# Fitting a minibinder to an ABC transporter protein

A site that mixes greasy side chains with charged ones poses a chemical problem: a binder must cover the hydrocarbon without stranding a charge away from water. Here the mostly helical site belonged to a sequence, possibly a single domain, from a branched-chain amino acid ABC transporter ATP-binding protein of Cyanobacteriota. The binder had 63 residues, forming two helices joined by a loop.

Target sequence: MEVPPPPSITPRQMNLLRVVASMAWSDGELATEEVNVMLDQFSRLFAKQEQQQQELQQELRDYLMQNIPLEELIPKLETQPERELVLILGYEVINSSSRTPDEPKINPDEAAAYQKLLDLLNLPSEVVERLEVEMDNPSDSKAQLIETITRKLGEFIHK

Starting design: SRRRRRKLRAIIRIIRALARAFRRARRGRGDDDDDDDEYPSFTSQDWFLFFIIFDVALAFLKA

This is the structural model for those sequences.
């Protein structure tokens, strides 16, 4: 049985996005070692067999080359638990990058990216503050992260 | 760079947590994956969420 395909977009939307992608997406960053690791880990969510994983990785690369802007994608998240999951990702990534003493806590590019994400997610400020406090809990960051993700994903799936 | 690799490790932790939570939630209780080849069916909305998560992760990796 085949892995379910990604959500389709219309041919007109595809053509417009290809024009935008060709103007903005011209570097080889999708071929870096780090992106290859991400593709491997993501493909394992959807397939057990190596051949199917490799096929999914290629489809993900082709899809990412379309470079659909987050401004078009994030508003289509229908539920608050989905949007909260995306916030959790952004916050954890930024905070993990600041954990060495020889680097600033957050660099300007990361701060700008996080602020852009917040604007797009359009979550109530009290929700954002609550999640940030919850993720800043120093007692056990790995266990807390897994518990938070599990709770939010369950809310999304069982809504 | 070392900063990029730290961000990658955080992303991988989140991806693995999502995978475990998703399989558990989609399959329900008592019908855990005892069959090596059975993955849960993914809806179009599941795929959309996962693509957005990947896209956001990539944006932060690049920042």
């Amino acid at each position: 049985m085949e892995v379910p395909p990604p959500p389709s977009i219309t041919p007109r939307q595809m053509n417009l996005l290809r024009v935008v992608a060709s103007m903005a997406w011209s570097d080889g960053e999708l071929a870096t070692e780090e992106v290859n690791v991400m593709l491997d880990q993501f493909s394992r969510l959807f397939a057990k067999q190596e051949q199917q994983q490799q096929e999914l990785q290629q489809e993900l690369r082709d899809y990412l080359m379309q470079n659909i802007p987050l401004e078009e994608l994030i508003p289509k998240l229908e539920t608050q638990p989905e949007r909260e999951l995306v916030l959790i990702l952004g916050y954890e990534v930024i905070n993990s990058s600041s954990r060495t003493p020889d680097e600033p806590k957050i660099n300007p590019d990361e701060a700008a990216a996080y602020q852009k994400l917040l604007d797009l997610l359009n979550l109530p400020s009290e929700v954002v503050e609550r999640l940030e406090v919850e993720m800043d809990n120093p007692s056990d960051s790995k266990a807390q992260l897994i518990e938070t993700i599990t709770r939010k994903l369950g809310e999304f799936i069982h809504k | 760079s070392r900063r990029r690799r730290r961000k990658l490790r955080a992303i991988i932790r989140i991806i693995r947590a999502l995978a475990r939570a998703f399989r558990r939630a989609r399959r329900g209780r008592g019908d855990d994956d005892d069959d090596d080849d059975e993955y849960p069916s993914f809806t179009s909305q599941d795929w959309f969420l996962f693509f957005i998560i990947f896209d956001v992760a990539l944006a932060f990796l690049k920042a």

All structures and outcomes were computed, so each verdict reflects a prediction and no laboratory measurement. Each variant was made from, and compared with, the running best, initially the starting design. Residues belong to the binder unless identified as the target's.

## 1. L18K and R23E

With L18K and R23E, computed binding went down sharply. L18, in the first helix, had rested against the target's L85 and I149, while R23 only grazed target L45. The variant could not be placed reliably. Putting a charged lysine against hydrocarbon was the likelier cause, although the charge reversal at 23 may have contributed.

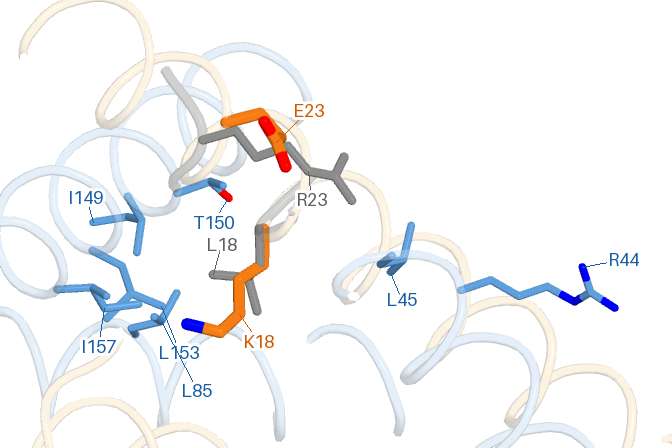
L18K and R23E near target L45, L85 and I149, with old side chains gray, new ones orange and target residues blue. These views use one predicted model apiece and draw its polar contacts as dashes; the text counts only contacts that most of the models share.

## 2. E38Q and L61F

The variant carrying E38Q and L61F underperformed in silico. Loop residue 38 went from no steady contact to brushing target K48. In the second helix, F61 pressed against target E34 and M38, which leucine had hardly reached. Elsewhere, R26 lost target I157 and F48 lost target L77, so the larger ring may have gained local contact at its neighbors' expense.

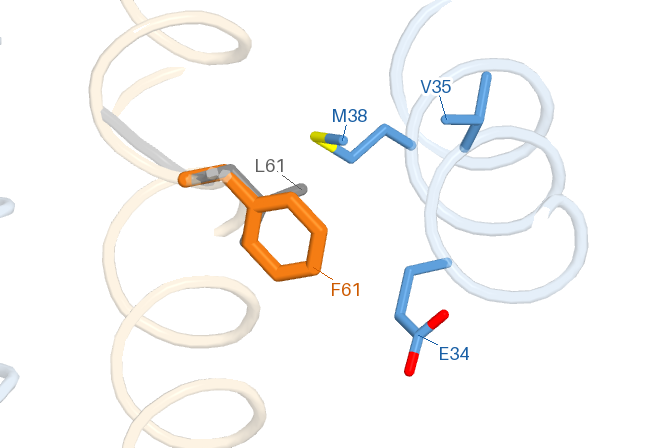
L61F beside target E34, V35 and M38.

## 3. K7R and L18S

K7R with L18S was predicted to bind far more weakly, and its placement was uncertain. K7 had lain along target V93 and S97 and formed a salt bridge with target E110. Arginine preserves that charge, whereas serine removes most of the hydrocarbon at 18. Both replacements of L18 thus suggested a need for a nonpolar side chain, though neither was tested alone.

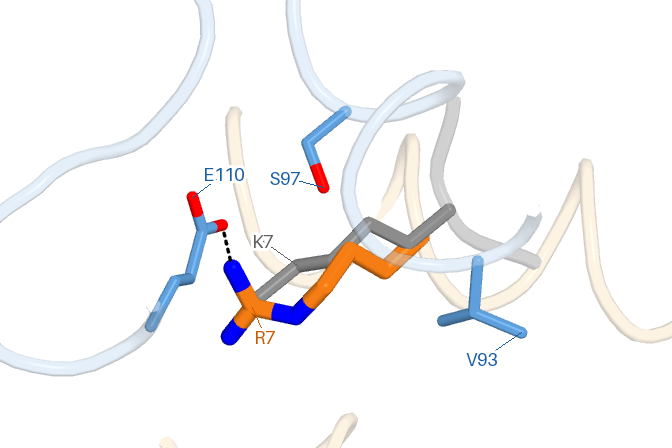
K7R with target V93, S97 and E110.

## 4. F22L and F42Y

F22L and F42Y left computed binding essentially unchanged, and neither was kept. Residue 22 traded the target's L153 and I157 for T150, while tyrosine in the loop retained phenylalanine's contact with target F46. Nearby, I14 gained target I146 and L18 lost target I149, suggesting a roughly even exchange.

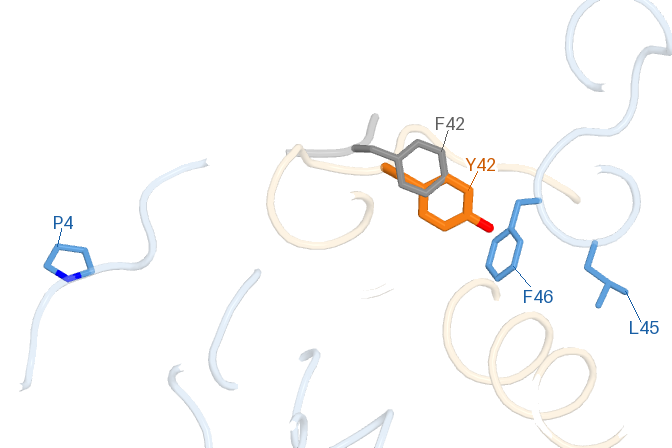
F42Y near target P4, L45 and F46.

## 5. F60K and L61R

Computed binding fell steeply with F60K and L61R. F60 had occupied a pocket lined by the target's G90, V93, I94, A113, Y114 and L117, and L61 had skimmed target E34 and M38. No dependable arrangement emerged. Replacing a well-enclosed ring with a charge probably cost nonpolar contact and favored keeping that side chain in water.

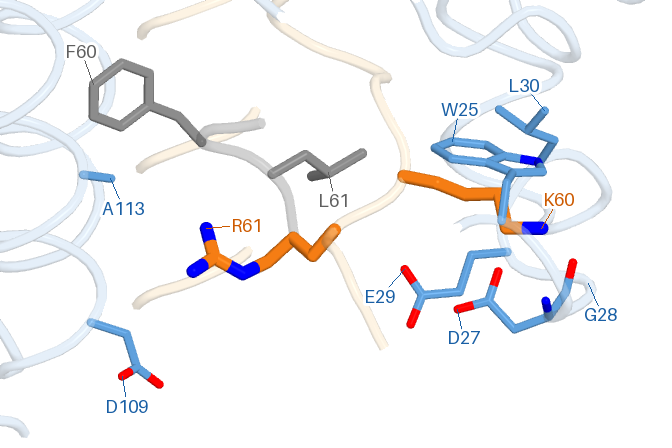
F60K and L61R laid onto the earlier design's pose, near target W25, E29, L30, D109 and A113.

## 6. D37W and A57I

D37W plus A57I was predicted to bind more weakly, without a trustworthy structure. D37 had only brushed target K48 and Q49 from the loop, while A57 sat against target L89. Isoleucine may have crowded a space suited to a methyl group, but the bulky tryptophan could also have been responsible.

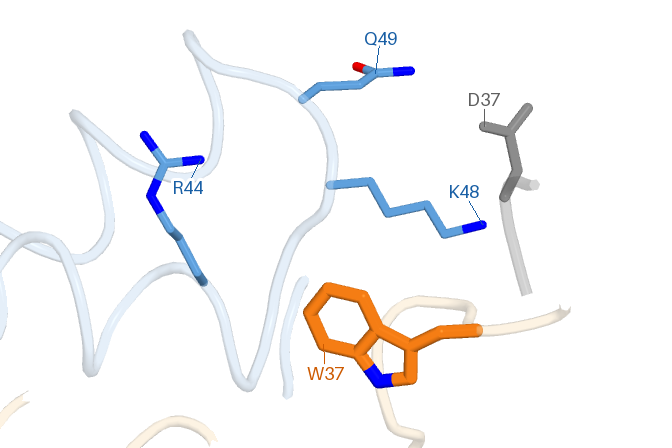
D37W laid onto the earlier design's pose, near target R44, K48 and Q49.

## 7. Q45W and I53F

Introducing Q45W and I53F into the second helix lowered computed binding. Q45 had hydrogen-bonded to target E82, whereas tryptophan merely leaned on it. Residue 53 went from grazing target V86 and L89 to firmer contact with target L89 and V93. Meanwhile, R3, R13 and F22 lost contacts, hinting that the added bulk disturbed the first helix.

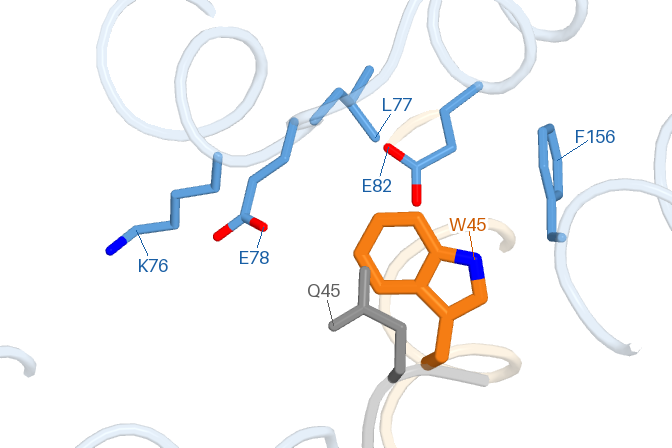
Q45W near target K76, L77, E82 and F156.

## 8. V56A and A57V

The V56A and A57V variant underperformed badly in silico and could not be positioned with confidence. V56 had nestled among the target's L70, V86, L89 and L117. Alanine probably left a gap there, while valine at 57, like isoleucine before it, may have crowded target L89. Swapping neighbors preserves composition but changes the surface's shape.

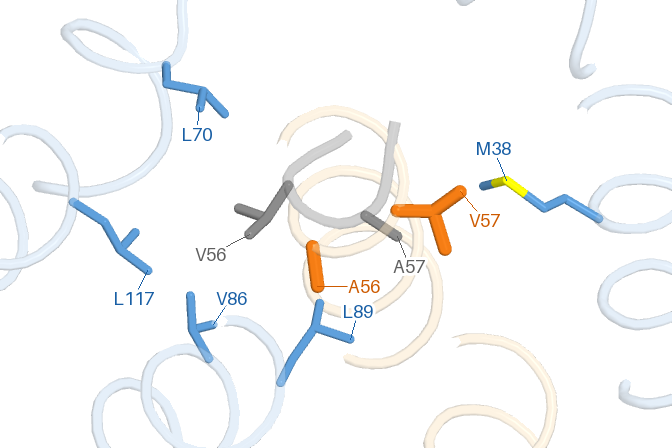
V56A and A57V laid onto the earlier design's pose, with target L70, V86, L89 and L117.

## 9. F50V and F54W

Computed binding went down with F50V and F54W. F50 had covered target F42 and F46, and F54 had fitted among target M38, L39, F42 and L64. The new contacts were too uncertain to read. Valine may have been too short for its site, or tryptophan too broad.

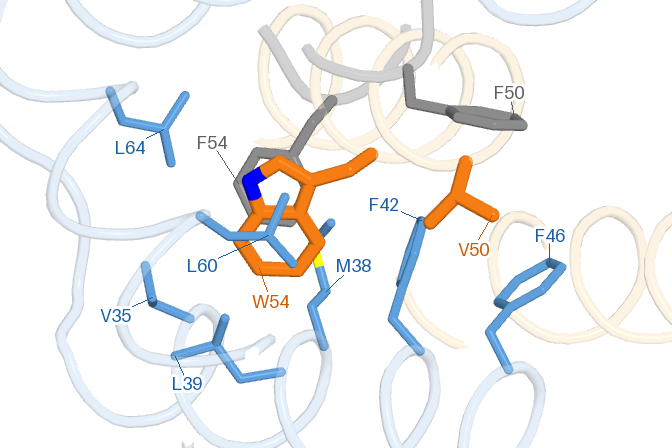
F50V and F54W among target M38, L39, F42, F46 and L64.

## 10. F54L and F60W

Together, F54L and F60W were predicted to bind more weakly, again with no reliable structure. Both remained hydrophobic, pointing to shape as the problem. Branched leucine may have fitted poorly between target M38 and L64, or tryptophan may have overfilled the pocket by target V93 and Y114.

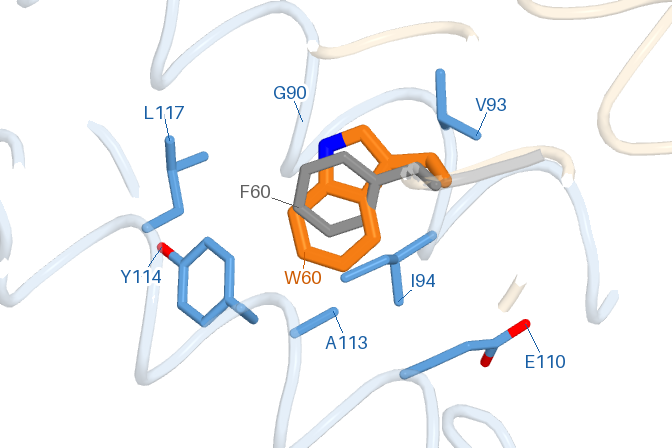
F60W amid target G90, V93, I94, A113, Y114 and L117.

## 11. L8K and A63S

A large drop in computed binding followed L8K and A63S, leaving the binder's position unresolved. L8 had contacted target E34, V37 and M38, and the terminal A63 had touched target D109 and E110. Despite the nearby glutamate, lysine probably made a poor cover for valine and methionine. The serine was a smaller change, though its share remained unknown.

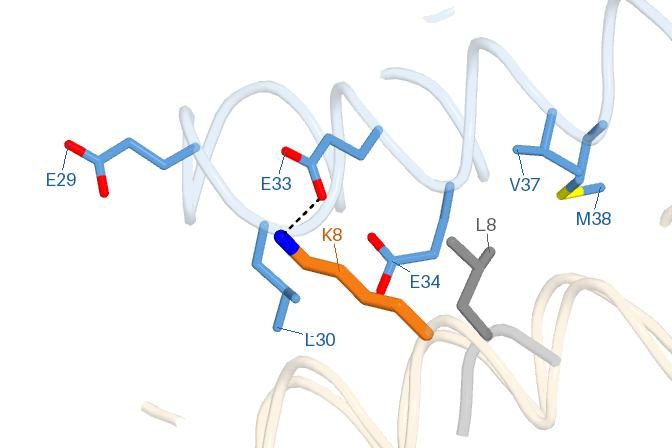
L8K near target E34, V37 and M38.

## 12. K7W and W47M

K7W combined with W47M fell far behind in silico, with no convincing placement. Tryptophan at 7 could not reproduce lysine's salt bridge to target E110, and methionine at 47 offered less surface than the ring that had met target L56. Either loss could have mattered.

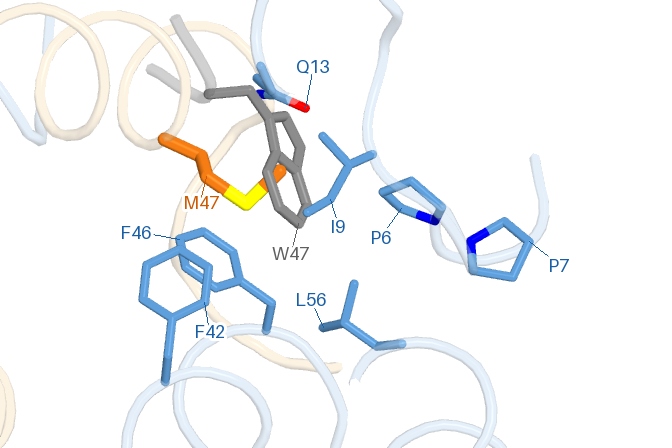
W47M near target F42, F46 and L56.

## 13. F54M and K62Q

With F54M and K62Q, computed binding went up sharply, and this variant became the running best. M54 retained target M38 and F42, exchanging target L39 and L64 for L60. Q62 replaced lysine's salt bridge to target E29 with a hydrogen bond to that residue's backbone, and also touched target W25. Both W47 and F51 gained contact with target F42.

Flexible, unbranched methionine may have let the second helix settle in a way that phenylalanine, tryptophan and leucine did not. The credit, however, belonged to the pair.

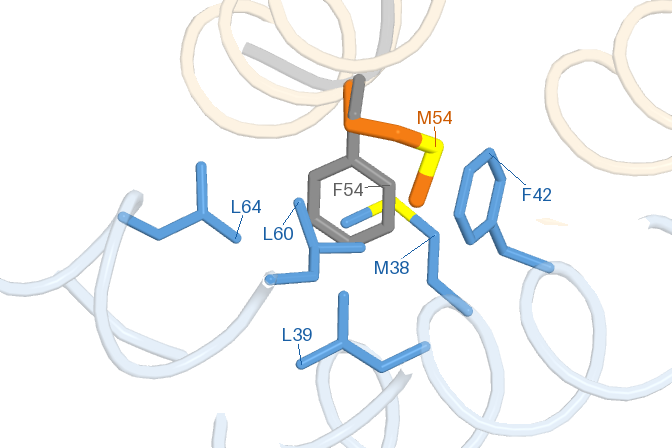
F54M among target M38, L39, F42, L60 and L64.

## 14. R3M and D55W

R3M and D55W were predicted to bind much more weakly than the new running best, and gave no dependable structure. R3 had formed a salt bridge with target E110 and hydrogen bonds to the backbone of target P104 and K105. D55 had hydrogen-bonded to target Y63 beside target L64 and L70. Methionine could not supply arginine's polar interactions, and tryptophan was probably too large for aspartate's space.

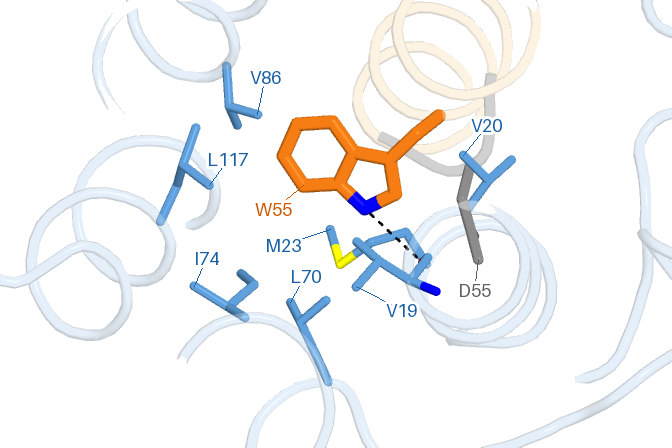
D55W near target V19, V20, M23, L70 and I74.

## 15. I15F and F50L

The I15F and F50L variant outperformed the running best in silico and replaced it. I15 had contacted target F42, L45 and F46, whereas F15 met target M38 and F42. L50 preserved the contacts with target F42 and F46, perhaps because it reaches farther than the valine tried earlier. With both residues bordering target F42, moving the ring from one helix to the other may have improved their joint fit.

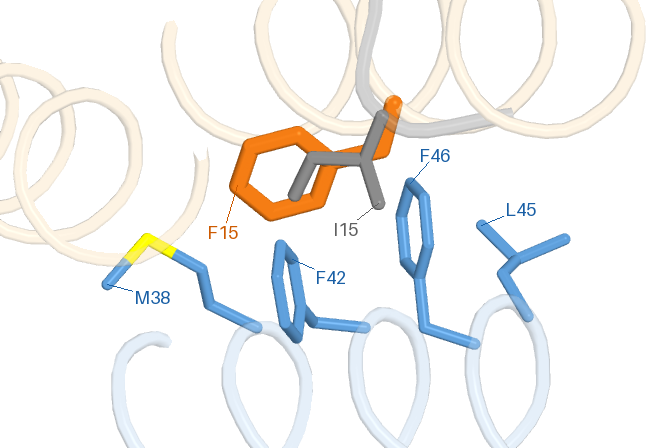
I15F beside target M38, F42, L45 and F46.

## 16. A59V and F60L

A59V with F60L performed about as well in silico and was not adopted. V59 reached target L70, where alanine had made no steady contact. L60 kept only target G90 and V93 from phenylalanine's pocket. The gain may have offset the loss, or a smaller nonpolar residue may have sufficed at 60.

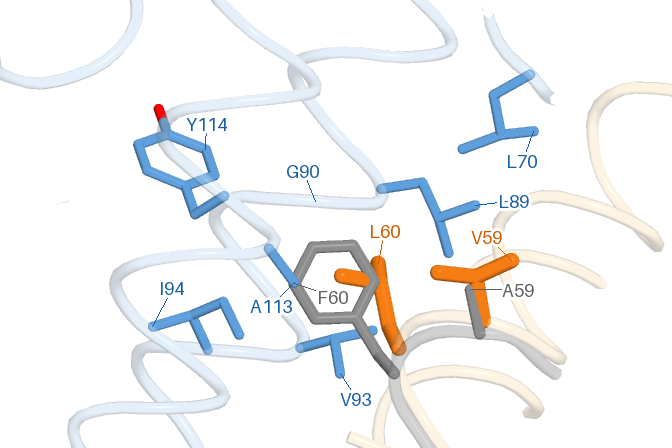
A59V and F60L with target L70, G90, V93, I94 and Y114.

## 17. A25E and Q45E

Computed binding held steady with A25E and Q45E, so the running best stayed. A25 had grazed target T150, while E25 lay against target R151 without a salt bridge. E45 lost glutamine's hydrogen bond to target E82, as might be expected between two acids. That bond therefore seemed dispensable here, unless the other mutation compensated.

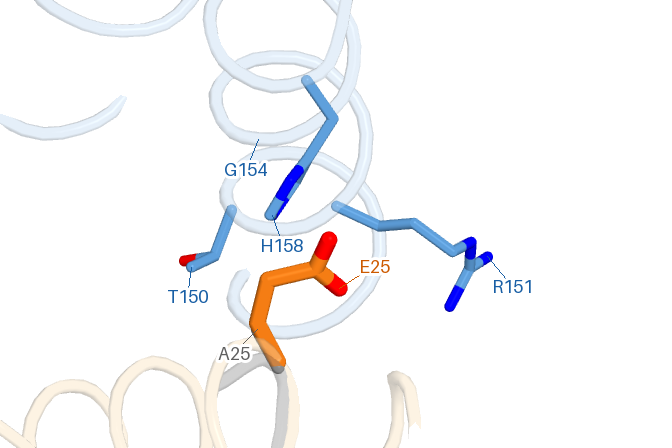
A25E near target T150, R151 and G154.

## 18. S44G and A63Q

S44G and A63Q made no appreciable difference to computed binding and were left behind. Neither serine nor glycine at 44 held a steady contact, while residue 63 moved from target E110 to A113. R3 gained a hydrogen bond to target S97 and R4 a salt bridge to target E34, without a net predicted benefit.

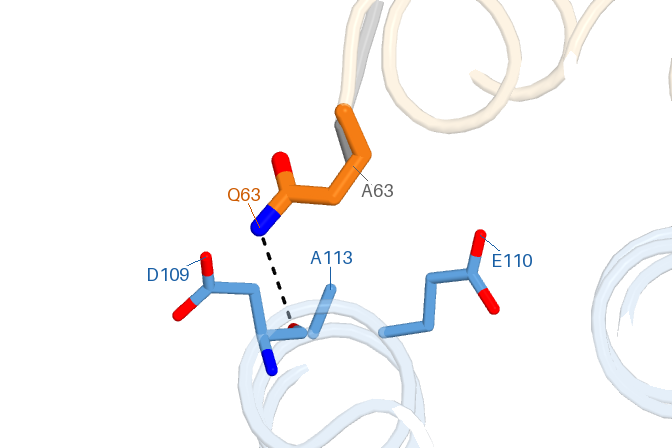
A63Q near target D109, E110 and A113.

## 19. A25E and D37N

A25E paired with D37N was predicted to bind about as tightly as the running best, which remained in place. E25 again met target R151 as F22 lost target L153, possibly an even trade. N37 merely brushed target K48, where aspartate had lacked a steady partner.

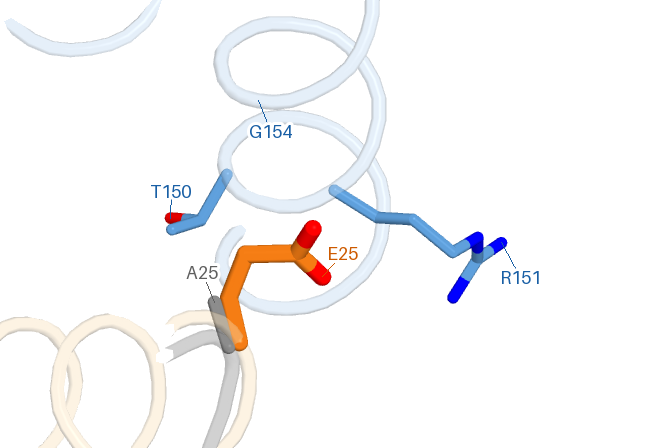
A25E beside target T150, R151 and G154.

## What this target wants from a binder

The best design was variant 15, carrying I15F, F50L, F54M and K62Q. It was predicted to bind far more tightly than the start, with a confidently modelled interface, although Q62's earlier contacts no longer stood out.

Final design: SRRRRRKLRAIIRIFRALARAFRRARRGRGDDDDDDDEYPSFTSQDWFLLFIIMDVALAFLQA

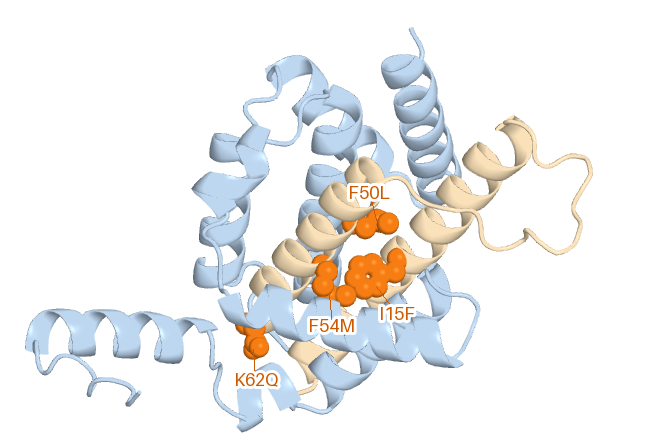
The whole final complex, with the target pale blue, the binder pale orange and side chains that differ from the start as orange spheres.

The predictions favored nonpolar side chains of matched size on both helices. Around target M38 and F42, the preferred combination was phenylalanine at 15, leucine at 50 and methionine at 54, with L8 and W47 nearby. L18 covered target L85, V56 and the small A57 fitted against target L89, and F60 filled the pocket by target Y114, where leucine was tolerated alongside A59V.

Around this core, the favored design kept positive R3 and K7 facing target E110, and a compact D55 hydrogen-bonded to target Y63. Positions 22, 25, 37, 42, 44, 45 and 63 accepted some changes with little net effect.

Because mutations came in pairs, individual preferences remained inferences. On that basis, the predictions argued against charged or small polar residues in the hydrophobic core, shrinking V56, enlarging A57, placing tryptophan at 54, 55 or 60, and removing the positive charges at 3 and 7.